The starting design is a 113-residue nanobody directed at an ATP-binding protein from Nocardia, of which the sequence shown may be a single domain.

Target sequence: MSEWISRPATETRVVGVRVPADLSQLTMLRALAETVSLIAEFAVDEVTDIRVALDEVATALIVAALPDGAVECEFEFDERGIKVRAESVVTVPDALDEHGFAWQVLATITEDLAAQRKPFDSDLGGYPISVEFSQLRTGSGPR

Starting design: QVQLQESGGGLVQAGGSLRLSCAASGNTFSIFLMGWYRQAPGKEREFVAAINFFGFARYADSVKGRFTISRDNAKNTVYLQMNSLKPEDTAVYYCASGFGDYWGQGTQVTVSS

Predicted structure:
Amino acid sequence: MSEWISRPATETRVVGVRVPADLSQLTMLRALAETVSLIAEFAVDEVTDIRVALDEVATALIVAALPDGAVECEFEFDERGIKVRAESVVTVPDALDEHGFAWQVLATITEDLAAQRKPFDSDLGGYPISVEFSQLRTGSGPR
Amino acid sequence: QVQLQESGGGLVQAGGSLRLSCAASGNTFSIFLMGWYRQAPGKEREFVAAINFFGFARYADSVKGRFTISRDNAKNTVYLQMNSLKPEDTAVYYCASGFGDYWGQGTQVTVSS
């Protein structure tokens, strides 16, 4: 990705939030995603795709999270695009199954959608999971 | 667990319309993406349309402008309005939902020329 960009690099910015694993917190996560997307000057349909992907991933993490657990979201962005990482500790090892319908749809509207899954962690009391995806900004990459 | 029940398939002439319905049972899965695949004989299953809880919809290029997906969250039901049907739309249409491997038994749509 970086080798294809002829413009001078701009500063990469990172923002993040940690919220309780509660569906009422989706409003906070959605607001942050929209704010970051505006700062990064994404097109309307790109903002919609980022929001849809975040909504689905965060919802799945919240539903699978430990009791009283949390979800952490990090947004890394510059003039080329955005990378979103969502993390939690879940009750089952196979949360957000990559063979499911939602994963397959999200893979068509995002780039580099992936999950990293760790075995049961006795200190945390569950299975750590990190889900990430990215989106290029329109007109930022080679043609 | 999620159970999906499709209905509304049938035989229709080219240029005609059909409306598919898919009722989902299961509390948690009503908040995820729902939508449709289709599979014609001898072909791979292909994505048709999806809609999230908030009404954002996405379509395969082959059906844009002809098909409209919608959902009734109170009934856990997703609909596919299929207009201007073509013989190449002939397939078994499967409803699908969420991150699990949940999809229905399928409903046959046959478009005659």

All structures and binding effects described here are computed, not measured, and may be mistaken. Residues are numbered sequentially along each chain, not by an antibody scheme.

The nanobody sits mainly on two helical stretches of the target, Thr48 to Val63 and Phe101 to Ile109. Binder Leu33 in CDR1 and Phe99 in CDR3 each touch both stretches. Binder Phe32, Phe54 and Phe56 lie along the first, while binder Tyr37, Phe47, Ala50 and Ala96 gather around target Phe101 in the second. Each candidate carries one mutation and is compared with the parent sequence, the best design up to that point.

## Candidate 1: Phe56→Ala

Binder Phe56, in CDR2, rests against target Thr48 and Val52. Its mutation to alanine is classified as roughly neutral for predicted affinity. Ala56 only grazes those residues and target Arg51, which suggests that the phenyl ring alone contributes little. The parent sequence is kept.

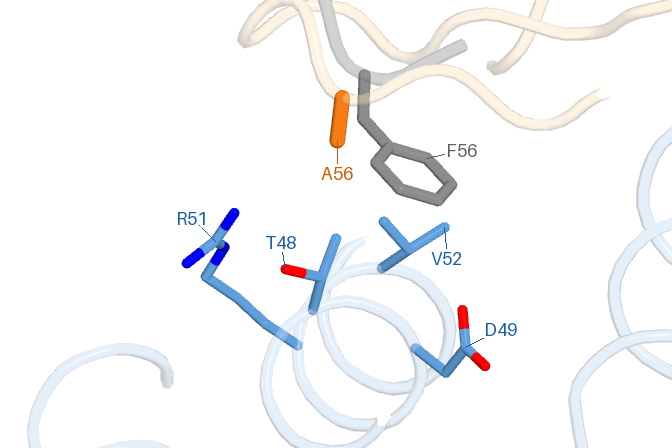
Phe56→Ala, with the old side chain in gray, the new one in orange, and target Thr48, Asp49, Arg51 and Val52 in blue. Here and below, any dashes link polar atoms that lie close in one sampled model; only those that persist from model to model count as bonds in the text.

## Candidate 2: Gly98→Thr

Binder Gly98, in CDR3, forms main-chain hydrogen bonds with the backbone of target Phe101 and Ala102. The Gly98→Thr variant's predicted affinity decreases sharply. No reliable bound structure emerges, and the mutation is dropped. Where backbones approach this closely, there is probably no room for a branched side chain.

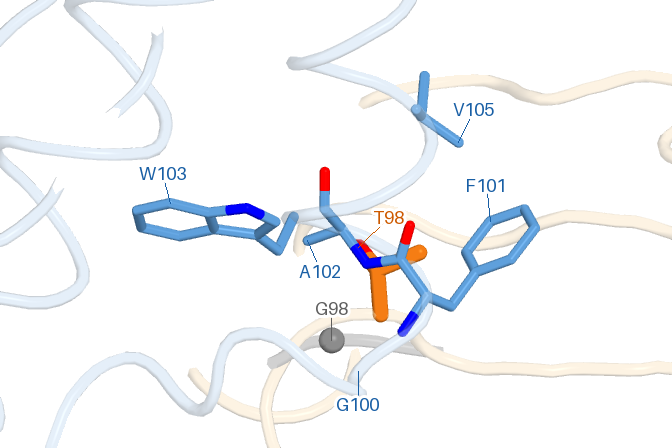
Gly98→Thr laid onto the parent's pose, with target Gly100, Phe101, Ala102 and Trp103.

## Candidate 3: Gly100→Met

Binder Gly100, also in CDR3, makes only glancing contact with the target's own Gly100 and Phe101. With Gly100→Met engineered in, the nanobody is predicted to be an essentially unchanged partner. The methionine is just as peripheral, so it seems to add little useful surface. Next to it, binder Phe99 gains contact with target Val57 but loses a backbone hydrogen bond to target Gly100. The glycine stays.

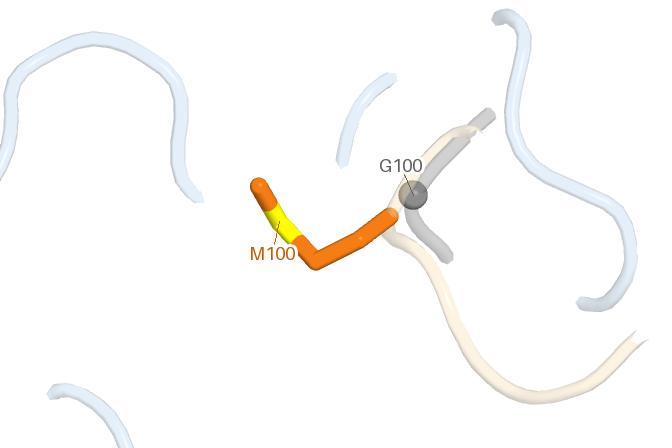
Gly100→Met in the binder, with no target residue near enough to be drawn.

## Candidate 4: Phe99→Val

Binder Phe99 nestles among target Glu56, Ala60, Leu96, Ala102, Trp103 and Leu106, and its backbone bonds to that of target Gly100. The computed effect of Phe99→Val on binding is strongly unfavorable. The variant cannot be placed on the target with confidence and is set aside. Valine is likely too short to fill this largely hydrophobic pocket.

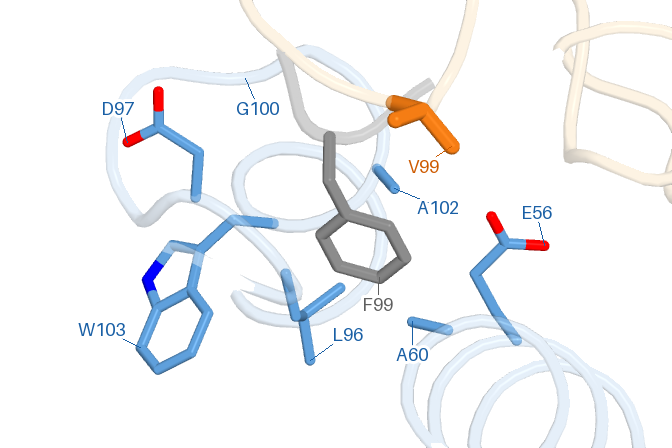
Phe99→Val among target Glu56, Ala60, Leu96, Ala102 and Trp103.

## Candidate 5: Phe56→Tyr

This mutation adds a hydroxyl to the binder ring that lies on target Thr48 and Val52. If Phe56→Tyr is made, the nanobody is expected to bind better. Tyr56 keeps both contacts and forms a hydrogen bond to target Asp49, although binder Phe99 loses its backbone bond to target Gly100. Since removing the ring makes little difference, the new polar contact is the likely source of the gain. This candidate becomes the parent sequence.

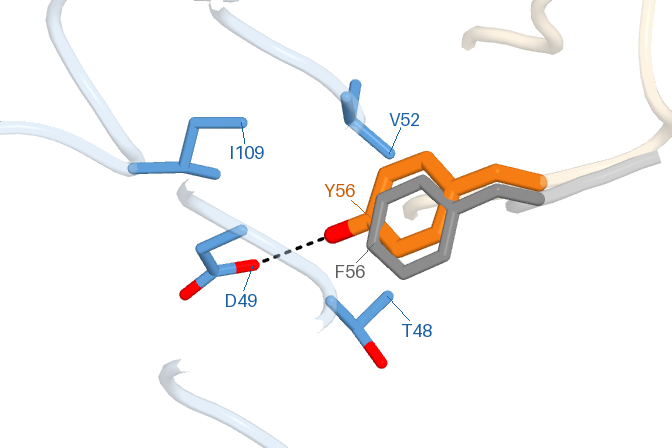
Phe56→Tyr beside target Thr48, Asp49, Val52 and Ile109.

## Candidate 6: Arg58→Tyr

In the current parent sequence, binder Arg58 of CDR2 hydrogen-bonds to target Thr108 and leans on Ile109. Arg58→Tyr is classified as affinity-enhancing in the prediction. Tyr58 gives up the Thr108 bond, covers target Val52 as well as Ile109, and hydrogen-bonds to target Asp49, which binder Tyr56 releases. Tyrosine plausibly suits a site where aliphatic side chains adjoin a carboxylate. The mutation is carried forward with Tyr56.

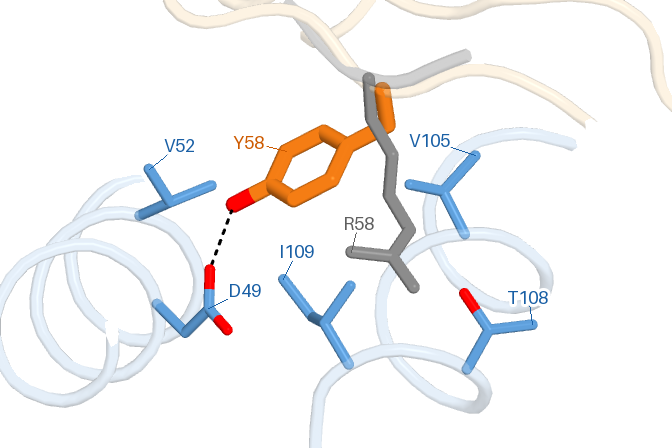
Arg58→Tyr with target Asp49, Val52, Thr108 and Ile109.

## Candidate 7: Tyr56→Ser

Binder Tyr56 now touches target Thr48 and Val52 without bonding to Asp49. The Tyr56→Ser variant's modelled affinity is approximately maintained. Ser56 just brushes target Thr48, Arg51 and Val52. As with alanine, the ring appears dispensable, and with binder Tyr58 engaging Asp49 this position may have little left to do. Tyr56 remains in the parent sequence.

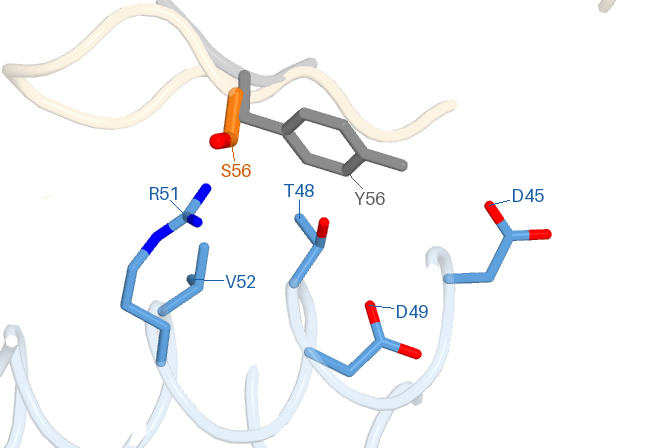
Tyr56→Ser near target Thr48, Asp49, Arg51 and Val52.

## Candidate 8: Phe54→Leu

Binder Phe54, in CDR2, lies against target Arg30. With Phe54→Leu in place, the target is predicted to find the nanobody a looser partner. Leu54 scarcely reaches target Arg30 and Asp55. It probably forfeits the contact between an aromatic ring and arginine while offering these charged residues nothing in return, and it is not adopted.

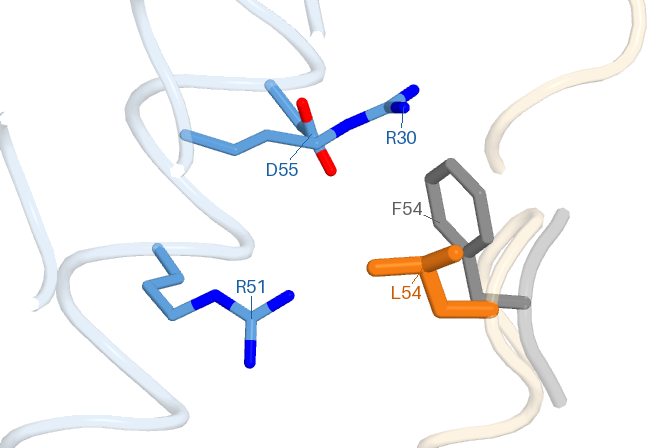
Phe54→Leu with target Arg30, Arg51 and Asp55.

## Candidate 9: Phe32→Ile

Binder Phe32, in CDR1, covers target Thr59 and Ala60. For Phe32→Ile, the predicted effect on binding is highly unfavorable. Ile32 loses both contacts and only skims target Glu56. A shorter side chain that branches near the backbone seems unable to spread over these small helix residues as a flat ring does. Phe32 is retained.

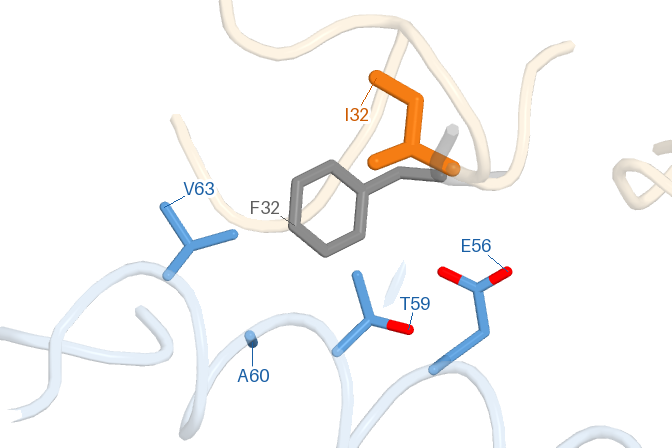
Phe32→Ile beside target Glu56, Thr59, Ala60 and Val63.

## Candidate 10: Leu33→Tyr

Binder Leu33 makes a backbone hydrogen bond to target Glu56 and fits against that residue, Ala102 and Val105. If Leu33→Tyr is made, the nanobody is expected to bind far worse. No dependable pose is obtained, so the cause is uncertain, but tyrosine is probably too bulky for the space between the helical stretches. The parent sequence stands.

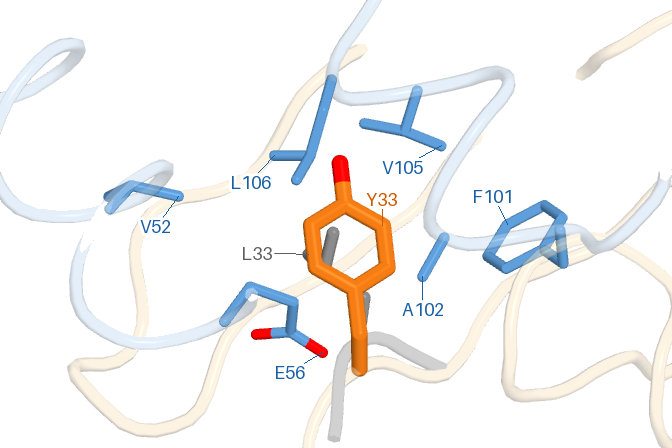
Leu33→Tyr superimposed on the parent's pose, with target Glu56, Phe101, Ala102, Val105 and Leu106.

## Candidate 11: Phe99→Tyr

Here a hydroxyl is added to binder Phe99, in the pocket formed by target Glu56, Ala60, Leu96, Ala102, Trp103 and Leu106. The prediction classifies the mutation as strongly affinity-reducing. Tyr99 hydrogen-bonds to target Glu56 and touches Thr59 and Ala60, but leaves the rest of the pocket.

The surrounding interface shifts too. Binder Ile31 loses target Leu23 and Thr59, and binder Phe32 loses target Ala60, while binder Leu33, Tyr37 and Asn52 gain contacts with target Phe101, Gln104 and Glu56, respectively. The pocket apparently does not accept the hydroxyl, and the new contacts do not make up for the displaced ring. Phe99 is kept.

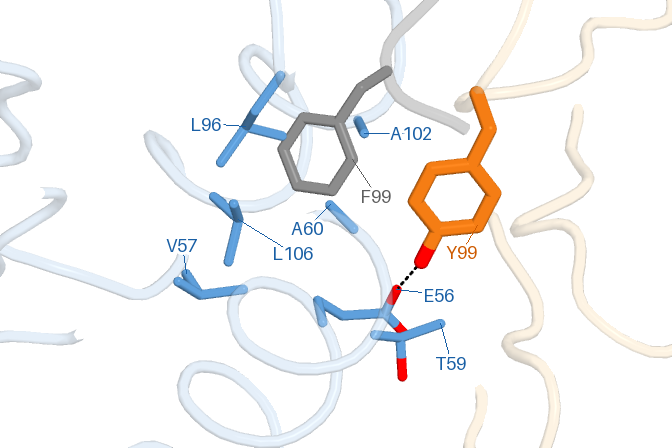
Phe99→Tyr with target Glu56, Thr59, Ala60, Leu96, Ala102 and Leu106.

## Candidate 12: Leu33→Ser

This mutation puts a small polar residue where binder Leu33 meets target Glu56, Ala102 and Val105. The variant's computed affinity falls steeply. Its placement on the target is unresolved, and it is discarded. Serine presumably leaves a hydrophobic gap, and together with the tyrosine result this suggests that both size and nonpolar character matter here.

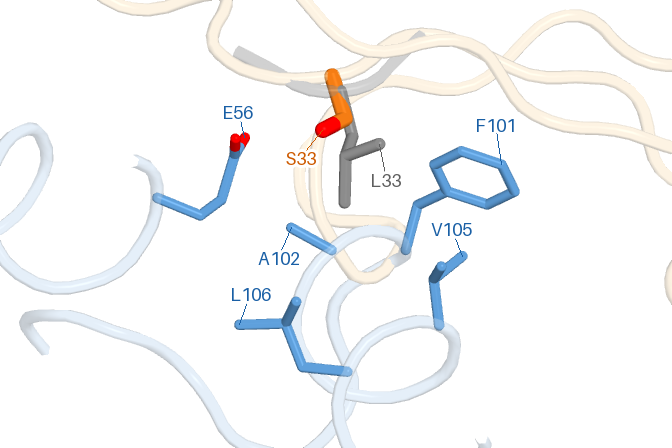
Leu33→Ser laid onto the parent's pose, with target Glu56, Ala102, Val105 and Leu106.

## Candidate 13: Ser97→Asp

Binder Ser97, in CDR3, has only marginal contact with target Phe101. Engineering in Ser97→Asp is predicted to make the nanobody a much looser partner. No trustworthy complex results, and the serine's slight contact does not explain so large a loss. A charge near target Phe101 may be costly, or the CDR3 loop may change shape. Ser97 stays.

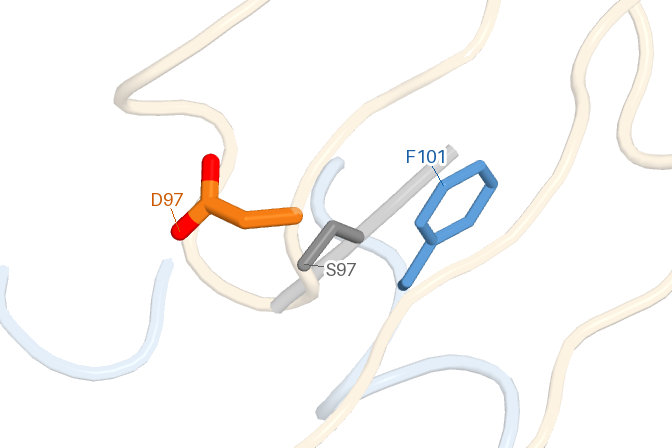
Ser97→Asp next to target Phe101.

## Candidate 14: Ala50→Glu

Binder Ala50, in CDR2, sits against target Phe101 and Val105. The modelled effect of Ala50→Glu on binding is severely unfavorable. The variant finds no well-defined position on the target and is not taken further. Glutamate would likely force both bulk and an unpaired charge into a snug hydrophobic contact.

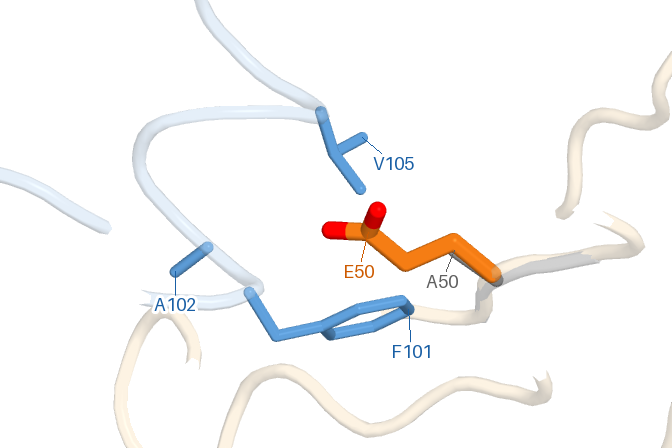
Ala50→Glu overlaid on the parent's pose, with target Phe101, Ala102 and Val105.

## Candidate 15: Phe54→Glu

This mutation replaces the binder ring lying against target Arg30 with an acidic side chain. If Phe54→Glu is made, the nanobody is predicted to bind better. Glu54 forms a salt bridge with target Arg51, although it also comes near the like charge of target Asp55, and binder Phe99 gains contact with target Val57. Unlike leucine, glutamate supplies a charge pair in exchange for the ring, and this seems to outweigh any repulsion. Glu54 joins the parent sequence.

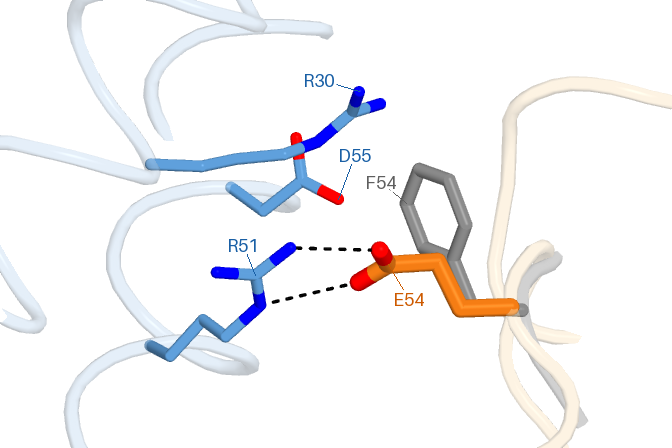
Phe54→Glu with target Arg30, Arg51 and Asp55.

## Candidate 16: Phe32→Leu

In this parent sequence, binder Phe32 contacts target Glu56, Thr59 and Ala60. Phe32→Leu is classified as reducing predicted affinity. Leu32 holds on to Thr59 alone, and neighboring binder Leu33 trades target Leu106 for Phe101. As with isoleucine, an aliphatic side chain appears to cover the helix less fully than the ring. The mutation is not kept.

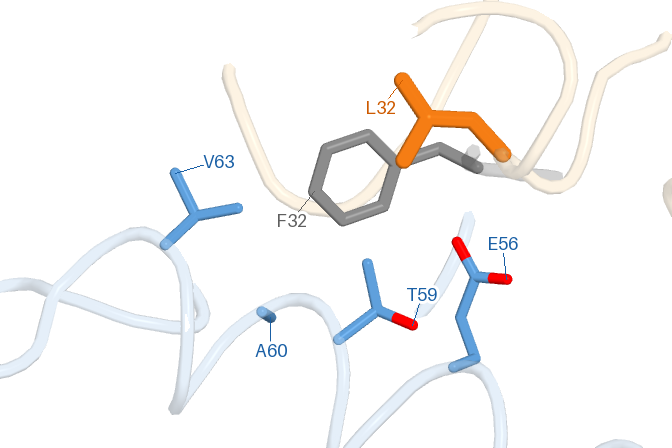
Phe32→Leu beside target Glu56, Thr59, Ala60 and Val63.

## Candidate 17: Tyr58→Phe

Binder Tyr58 hydrogen-bonds to target Asp49 and rests on Val52 and Ile109, and this mutation removes only its hydroxyl. The variant's predicted affinity decreases. Phe58 preserves the hydrophobic contacts but cannot bond to Asp49, which points to that bond as part of tyrosine's advantage. Tyr58 is retained.

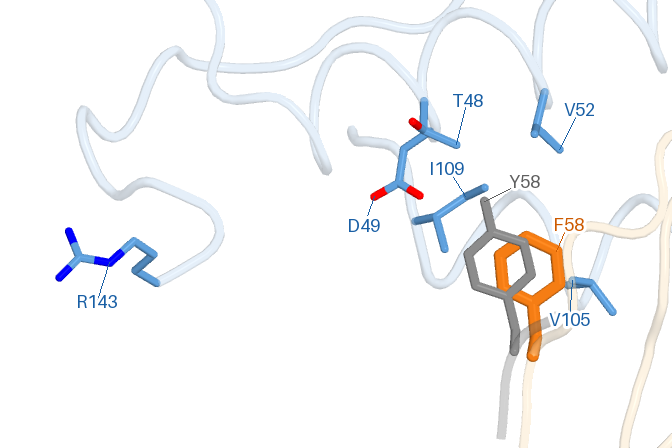
Tyr58→Phe with target Asp49, Val52, Val105 and Ile109.

## The best design and what the target favors

The best design is candidate 15, which carries Phe54→Glu, Phe56→Tyr and Arg58→Tyr, all in CDR2. It is predicted to bind far better than the starting design, and its interface is modelled with confidence.

Final sequence: QVQLQESGGGLVQAGGSLRLSCAASGNTFSIFLMGWYRQAPGKEREFVAAINFEGYAYYADSVKGRFTISRDNAKNTVYLQMNSLKPEDTAVYYCASGFGDYWGQGTQVTVSS

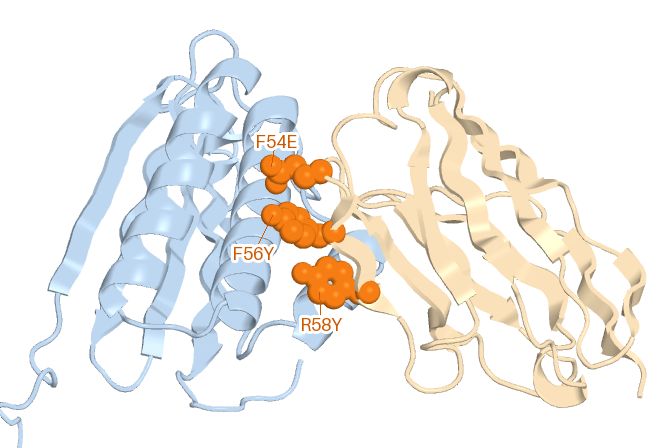
The whole final complex, with the target in pale blue, the binder in pale orange and the side chains that differ from the start as orange spheres.

The predictions favor a closely fitted hydrophobic core. On the binder, this means phenylalanine at 99 to fill the pocket between the helical stretches, leucine at 33, and a flat aromatic ring at 32 over target Thr59 and Ala60. Near target Phe101, they favor keeping binder Ala50, Ser97 and Gly98 small and uncharged, with the glycine allowing the backbones to pair.

The predicted gains come from polar partners at the edge of this core: an acidic side chain at binder position 54 for target Arg51, and a tyrosine at 58 that bonds to target Asp49 while covering Val52 and Ile109. Binder position 56 tolerates smaller residues, and position 100 tolerates methionine. The predictions argue against adding bulk, charge or even a hydroxyl within the core, shrinking its large hydrophobic side chains, or giving up the hydrogen bond to target Asp49.